The target is the putative tail fiber protein gp53-like C-terminal domain-containing protein from Pectobacterium parmentieri.

Target sequence: MYFYWEVLANLGLGEMGDGYYKLSGGLIIQWGYISQPSAGVVEIPFPLPFPNRPLSITATPILLNPAGNDTVSIRSISNTVFTINRMAQGAAAWSAY

Starting nanobody, numbered sequentially along the chain: QVQLVESGGGLVQAGGSLRLSCGASGTISSNALLGWYRQASGKQRELVASILNPDSTNYADSVKGRFTISRDNAKNTVYLQMNSLKPEDTAVYYCKALEREGIYLDEYWGQGTQVTVSS

The predicted pose of the binder on its target:
């Protein structure tokens, strides 16, 4: 039994790697996790460079207790990296397309 | 586990040059984001330069045109060439590696090397 994305790759409709799926039509979807030992600004490289800037990025803090001040903001975006600013120590999940 | 060790720091007169090296005890993948940060006494640690590959580098505005980051994947080493040094560049310089493990990114830091620029 194949998962849907495996069927797309087997039909030559796209390619995938760790943290990305590239459709044959040019849409690239990427995702990942970042651990940060302290609060602050961090650069996050995409697994695969976008040919242009991504259309959208989201980033969400993971596993933080209810301090109320744990936020993640997107500070800058390029075709190869984006930066976040995190108010507290912890991990974050992100996605981009 | 990766351990990072900086070297090449020291005392230099303004206008002088230094080259910092950061060697890794383990293999650093070719797609890791490598960088140099610095922390002056009483200030927050700040990004100086980062490199993903030769075509993807980033520099703080205060060092553009004077500092150059490079990497040698065969030697597991990242370098910071610092030219036209100013007293304001005085700080402890830290090497950072952001290593990719599948969909995860893990941070590794060096212990730091002191750079002192005298007027």
């Amino acid at each position: 039994m194949y998962f849907y994305w495996e069927v797309l790759a087997n039909l030559g409709l796209g390619e995938m790697g760790d943290g990305y799926y590239k459709l044959s039509g040019g849409l690239i979807i990427q995702w990942g996790y970042i651990s940060q030992p302290s609060a602050g600004v961090v650069e996050i490289p995409f697994p695969l460079p976008f040919p242009n800037r991504p259309l959208s990025i989201t980033a969400t803090p993971i596993l933080l207790n209810p301090a109320g001040n744990d936020t993640v903001s997107i500070r800058s975006i390029s075709n190869t990296v984006f930066t976040i600013n995190r108010m507290a120590q912890g991990a974050a999940a992100w996605s981009a397309y | 586990q990766v351990q990072l060790v900086e070297s090449g720091g020291g005392l230099v007169q303004a206008g002088g040059s230094l080259r910092l090296s950061c060697g890794a005890s383990g293999t650093i993948s070719s797609n890791a984001l490598l960088g140099w940060y610095r922390q002056a006494s009483g200030k927050q640690r700040e990004l100086v330069a980062s490199i993903l590959n030769p075509d993807s580098t980033n520099y703080a505005d205060s060092v553009k045109g004077r500092f150059t980051i490079s990497r040698d994947n065969a030697k597991n080493t990242v370098y910071l060439q610092m030219n036209s040094l100013k007293p304001e560049d005085t700080a402890v310089y830290y090497c950072k590696a952001l290593e990719r493990e599948g969909i995860y990114l893990d941070e590794y830091w060096g212990q730091g090397t002191q750079v002192t620029v005298s007027s």

All structures and binding effects described here were computed, not measured.

Introduced into the starting binder, R100L was a large setback for predicted binding. In CDR3, R100 had hydrogen bonded to the backbone of target P45 and rested against target P47. With leucine, no reliable binding pose emerged. Leucine is shorter and has no side-chain hydrogen bond donor, so losing that link to the target's backbone is a plausible cause.

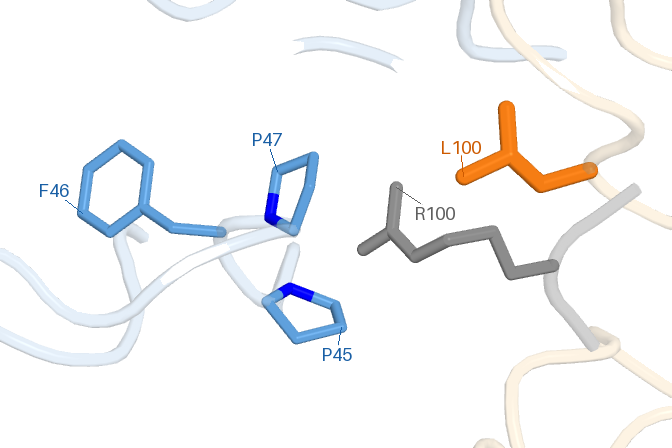
R100L near target P45, F46 and P47, with the old side chain in gray, the new one in orange and target residues in blue. Only one of the repeated predictions is pictured each time, with dashes for its possible hydrogen bonds; some don't hold up in repeat predictions, and the text doesn't count them.

Owing to I103M, the modelled complex weakened. Binder I103, also in CDR3, had lain against target D18, W31 and Y33 and paired its backbone with that of Y33, a strand residue. The methionine variant could not be placed with confidence. Methionine is also hydrophobic, but isoleucine's branched, stiffer side chain may better support strand pairing.

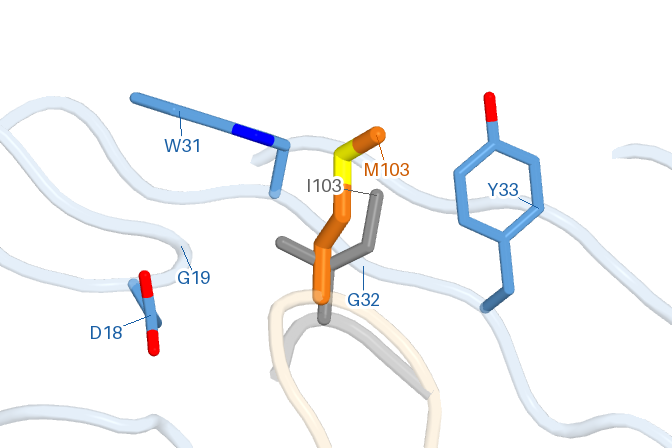
I103M beside target D18, W31 and Y33.

For L52V, L98M and G102I together, the prediction was a loss of affinity. Binder L52 in CDR2 had touched target P45, while in CDR3, L98 had leaned on target I34 and G102 had grazed target D18. The variant's pose was uncertain, so the loss cannot be traced to any one mutation.

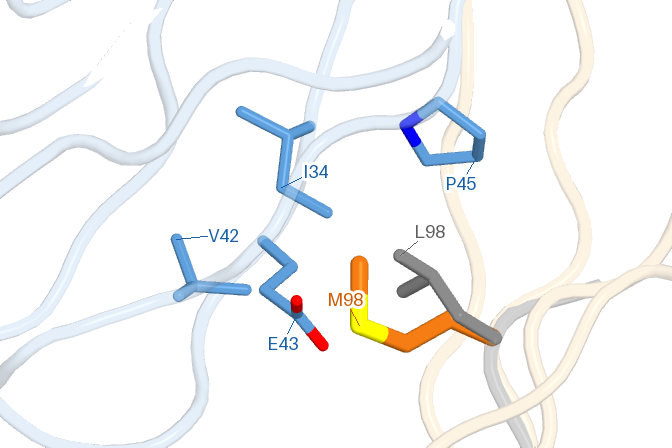
L98M near target I34, E43 and P45, with the variant laid onto the earlier design's pose.

The L98N, E101R variant showed improved predicted binding and became the best design so far. Binder N98 gave up leucine's contact with target I34 and only brushed target E43. R101 lightly touched target S35, where the glutamate had made no lasting contact, and binder L105 also came away from I34. These contacts do not explain the gain, and neither mutation was tested alone. Both were carried forward.

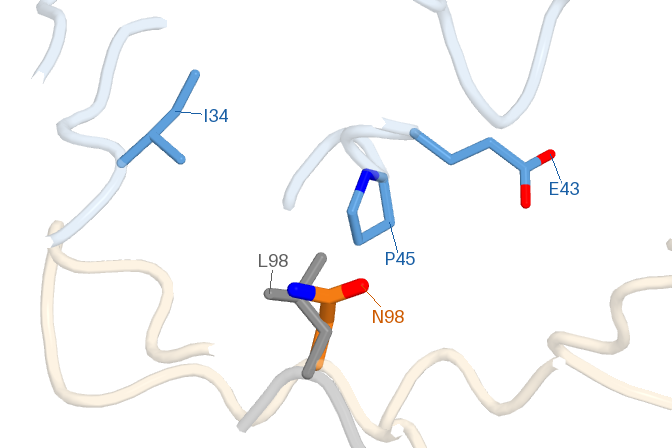
L98N near target I34, E43 and P45.

L33F with L52I left the binder's modelled hold looser than in the best design so far. In CDR1, F33 covered target E43 and P45 as leucine had, and I52 added target V81 to its P45 contact. However, target E43 changed partners, losing hydrogen bonds from binder S50 and N58 while gaining one from Y37 and a salt bridge with K96. The altered side-chain shapes may have displaced a better polar arrangement.

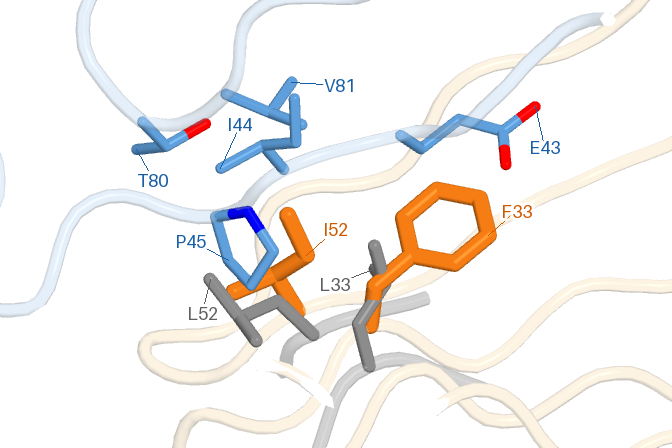
L33F and L52I near target E43, P45 and V81.

Introduced together, G102R, I103T and L105F were a severe setback for predicted binding, with no dependable pose. Binder G102 had only skimmed target D18, but I103 and L105 had paired their backbones with target Y33 and S35. Their side chains had also met the target, I103 at Y33 and L105 at I44 and P45. Changing size and polarity along this segment may have upset the pairing.

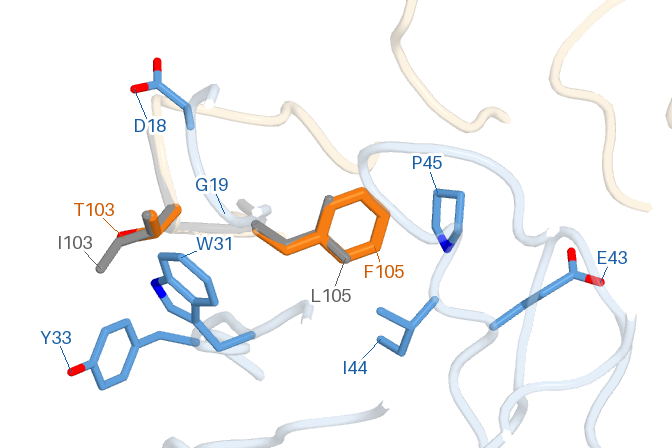
L105F and I103T near target Y33, I44 and P45.

With I103A, Y104R and D106G, the computed complex weakened greatly and had no well-defined arrangement. Binder I103 and Y104 had both pressed against target Y33, and D106 had hydrogen bonded to target S35. The mutations removed a branched hydrophobic group, an aromatic ring and a hydrogen bond acceptor at once, so any of them could have mattered.

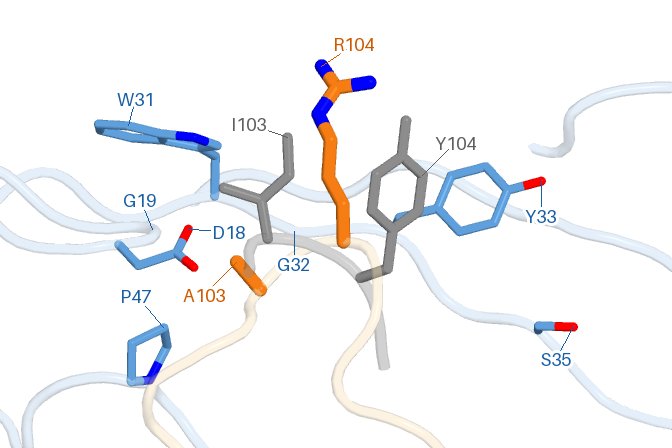
I103A and Y104R near target W31, Y33 and S35.

For L33S, N58R and D106N, the predicted outcome was a large loss of affinity. Binder L33 had covered target E43 and P45, N58 in CDR2 had hydrogen bonded to E43, and D106 had done so to target S35. Arginine near a glutamate can look attractive, but this combination yielded no convincing pose. Serine's smaller nonpolar surface and arginine's extra length are both possible causes.

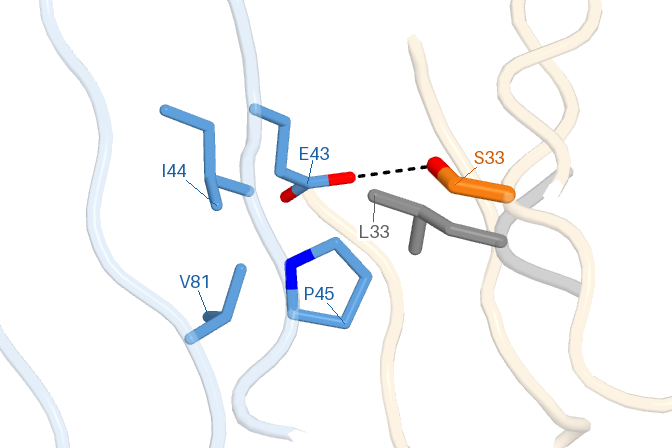
L33S near target E43 and P45.

The L105M variant showed reduced binding in the prediction. Binder M105 kept the backbone pairing with target Y33 and S35 and still touched target P45, but lost leucine's contact with target I44. The hydrogen bond from binder S56 to target T80 also disappeared. Leucine's forked end probably filled this spot better than an unbranched chain.

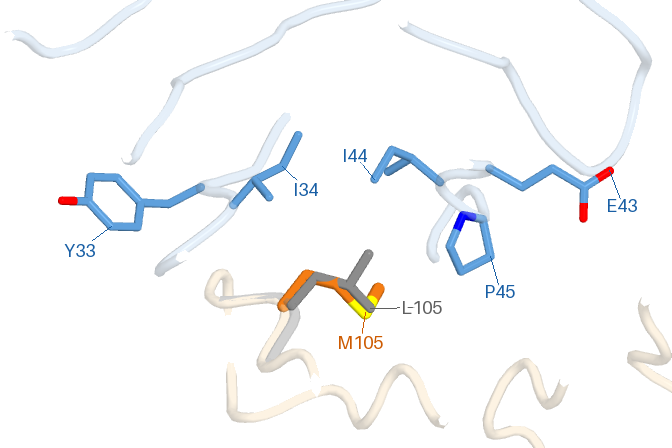
L105M near target Y33, I44 and P45.

G102I, Y104M and L105P left the predicted hold much looser than in the best design so far, and the pose was unresolved. Binder G102 had been at the edge of target D18, Y104 against target Y33, and L105 paired with the backbone of Y33 and S35. Proline lacks the amide hydrogen that such pairing uses, making it a likely culprit, although the other mutations may have contributed.

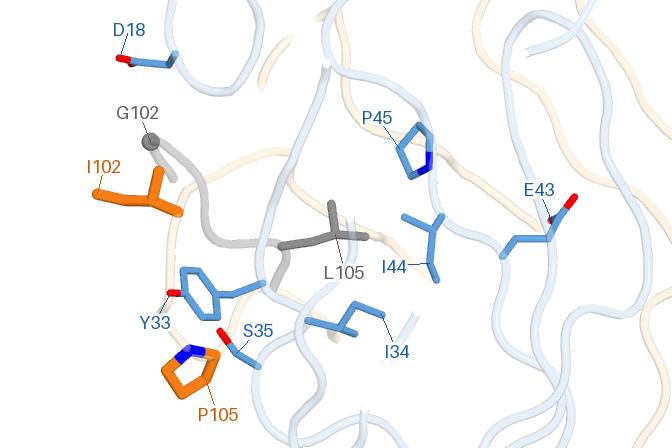
L105P and G102I near target D18, Y33 and S35, with the variant laid onto the earlier design's pose.

Introduced as a set, L33G, R100Y and R101S were a setback for modelled binding. Binder Y100 preserved arginine's hydrogen bond to the backbone of target P45 and its contacts with P45 and P47. G33, however, lost target E43 and P45, and S101 no longer reached target S35. Binder L47 also left E43, and E107 lost its hydrogen bonds to target S38, though I103 gained contact with target W31. Tyrosine thus appeared able to fill arginine's role, and the loss may have come from the other mutations.

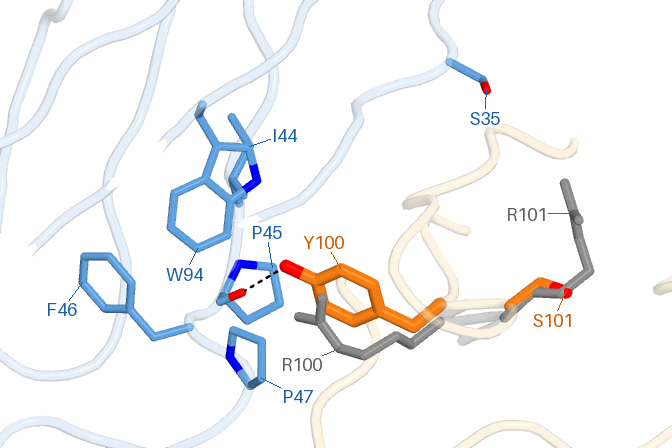
R100Y and R101S near target S35, P45 and P47.

Owing to A32P, L34M and N53D, the predicted complex strengthened, and all three were carried forward in the new best design so far. None of these CDR1 and CDR2 positions touched the target consistently, before or after. Instead, binder framework residues engaged: Y37 met target V42 and hydrogen bonded to the backbone of E43, and R45 hydrogen bonded to target S38. The link from binder S56 to target T80 was lost. An indirect change in loop shape or seating is plausible, but no single mutation can be credited.

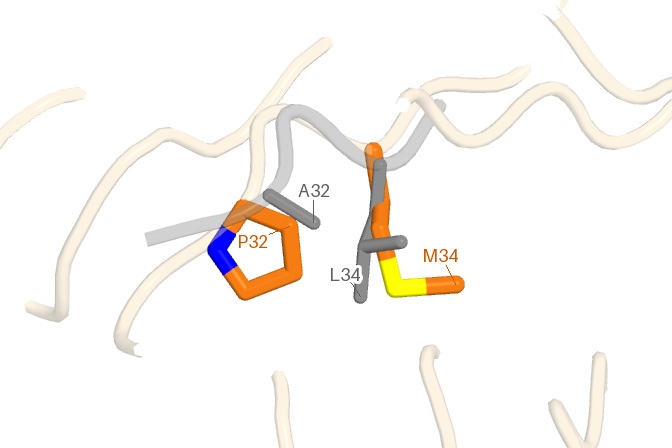
A32P and L34M, with no target residue close enough to be drawn.

For L52F and Y104F, the prediction was lower affinity. Binder position 52, which now lay against target T80, stayed there as phenylalanine, and F104 met target Y33 just as tyrosine had. The unchanged contacts leave the decline unexplained.

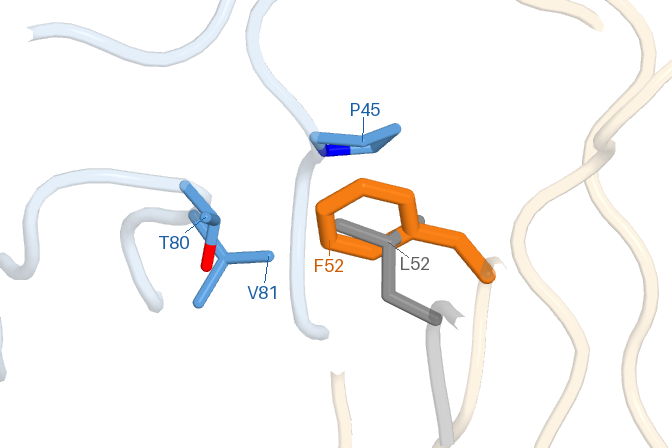
L52F near target P45, T80 and V81.

The N58D variant showed sharply reduced predicted binding. Binder N58 had hydrogen bonded to target E43, whereas aspartate put a negative charge beside that glutamate. The contacts of binder Y37 and R45 with target V42, E43 and S38 vanished too. Since asparagine and aspartate are nearly the same size, trading a hydrogen bond donor for charge repulsion is the likely reason.

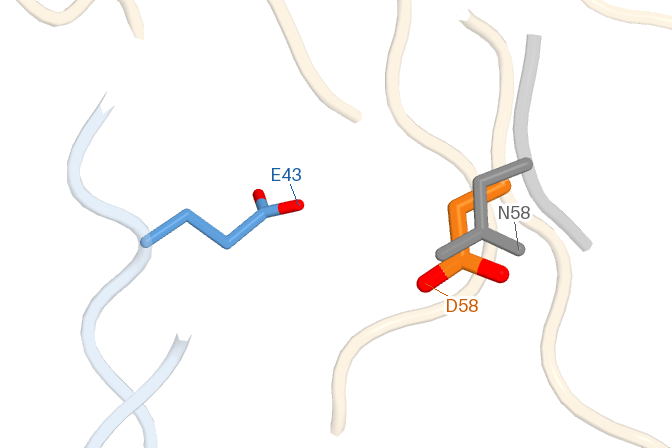
N58D beside target E43.

R100M left the computed hold far looser than in the best design so far. Binder M100 made no stable contact, giving up the hydrogen bond to the backbone of target P45 and the contact with P47. Binder Y37 and R45 lost their contacts as well. New ones, from binder L52 to target P45, S56 to T80 and N98 to the backbone of E43, did not compensate. Together with R100L, this suggested that a nonpolar chain is not enough here.

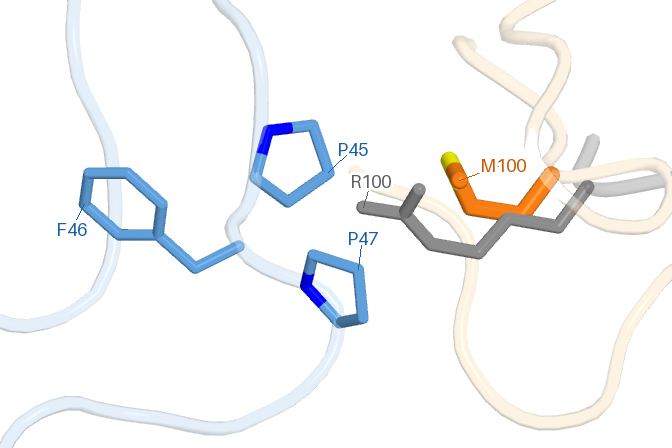
R100M near target P45, F46 and P47.

Introduced together, N98F, R100Q and Y104W were a setback for predicted binding. Binder F98 settled against target P45, which asparagine had only brushed. W104 extended from target Y33 to S35 and A91, and binder E107 paired its backbone with S35. Yet Q100 lost arginine's contacts with target P45 and P47, and binder L105 left target I44. Glutamine can donate a hydrogen bond but may have been too short to reach, a loss that could have outweighed the added aromatic surface.

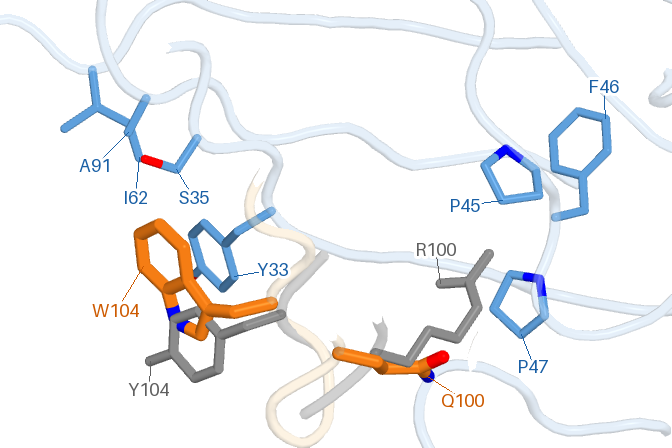
Y104W and R100Q near target Y33, S35, P45, P47 and A91.

Owing to L33I, the modelled complex weakened. Binder I33 still touched target E43 and P45. Elsewhere, binder N98 gained a hydrogen bond to the backbone of E43 and I103 reached target W31, but Y37 and R45 lost their links to target V42, E43 and S38. Moving the side chain's branch closer to the backbone may have shifted how the binder sat.

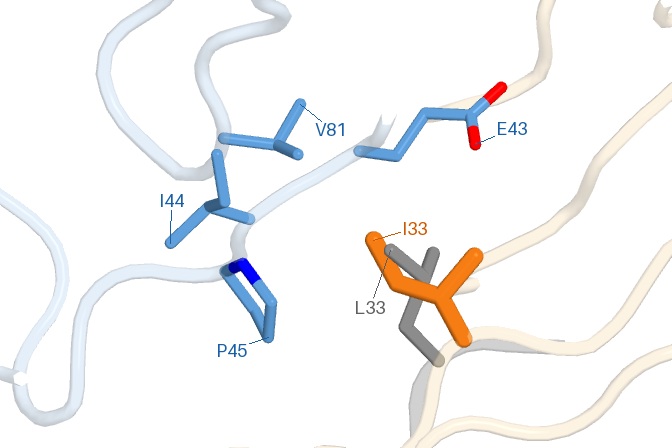
L33I near target E43 and P45.

For N58H and I103Y, the predicted outcome was a steep loss of affinity. Binder H58 lay against target V81 instead of hydrogen bonding to E43. Y103 kept its backbone pairing and side-chain contact with target Y33 and spread onto W31 and G32, while binder R45 lost its bond to target S38. Losing the E43 bond would fit the N58D result, although the larger ring at 103 could also have hurt.

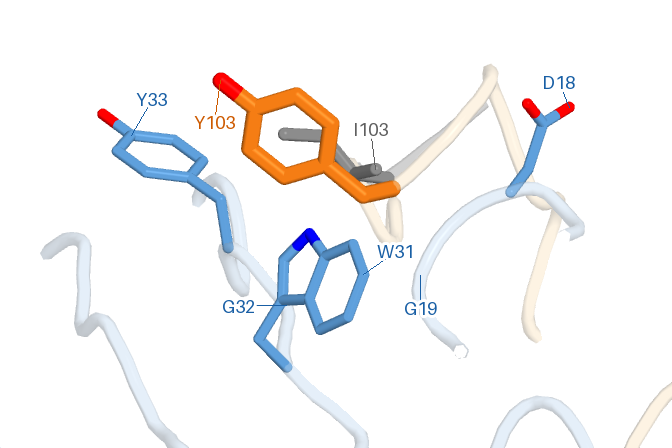
I103Y near target W31, G32 and Y33.

The N31I variant showed greatly improved predicted binding and was kept. Neither asparagine nor isoleucine at this CDR1 position made a lasting contact with the target. The new interaction was elsewhere, a hydrogen bond from binder E107 to target Q36. Isoleucine may have altered the loop's conformation, but the contacts do not account for so large a gain.

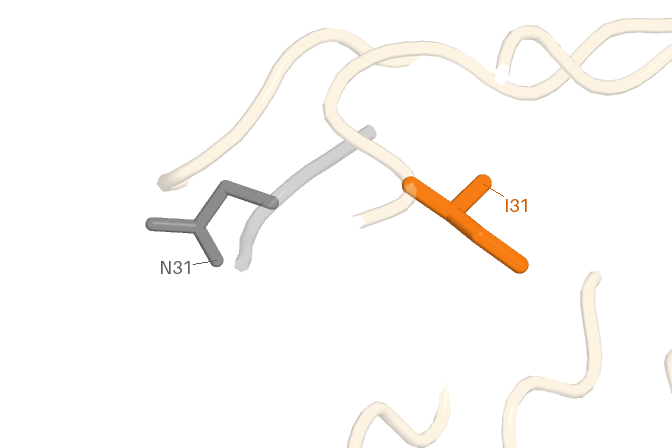
N31I, with the old binder laid onto the new pose and no target residue close enough to be drawn.

That last design was the best overall. It carried N31I, A32P, L34M, N53D, L98N and E101R, had a confidently modelled interface, and was predicted to bind far better than the starting nanobody.

Final sequence: QVQLVESGGGLVQAGGSLRLSCGASGTISSIPLMGWYRQASGKQRELVASILDPDSTNYADSVKGRFTISRDNAKNTVYLQMNSLKPEDTAVYYCKANERRGIYLDEYWGQGTQVTVSS

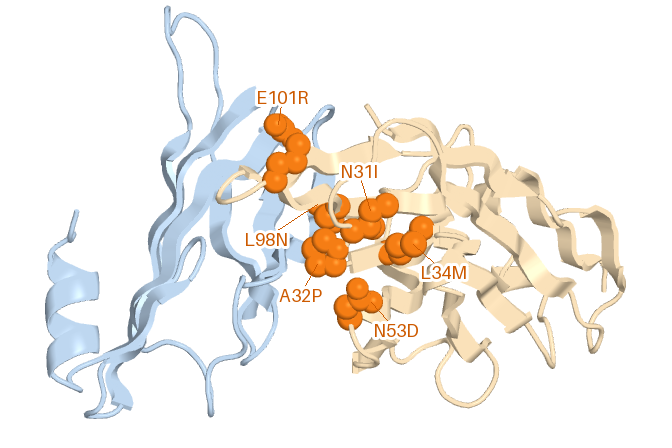
The whole final complex, with the target in pale blue, the binder in pale orange and side chains that differ from the start as orange spheres.

For this target, the predictions favor a CDR3 that pairs its backbone with the strand at target Y33 and S35. Branched hydrophobic side chains suited that stretch, with binder I103 against target Y33 and D18, and L105 against I34 and P45. Between them, the aromatic Y104 rested on target Y33. Methionine did worse at both 103 and 105, and proline at 105 is best avoided on chemical grounds. Binder position 100 appears to need a long hydrogen bond donor that reaches the backbone of target P45 and lies against P47. Arginine did this, and tyrosine made the same contacts in a design that fared worse overall.

Around target E43, the predictions favor neutral donors, binder S50 and N58, and strongly disfavor a negative charge at 58. Leucine was preferred at binder position 33, over target E43 and P45, and no design that replaced L52, near target T80, improved. The final interface also used binder Y37, R45, L47, K96, E107 and W109 along the target's Q36 to E43 stretch.

The predicted gains all came from positions with little or no direct contact in the resulting designs. The predictions therefore favor keeping the central side chains and varying their neighbors, without assuming that extra contacts mean tighter binding.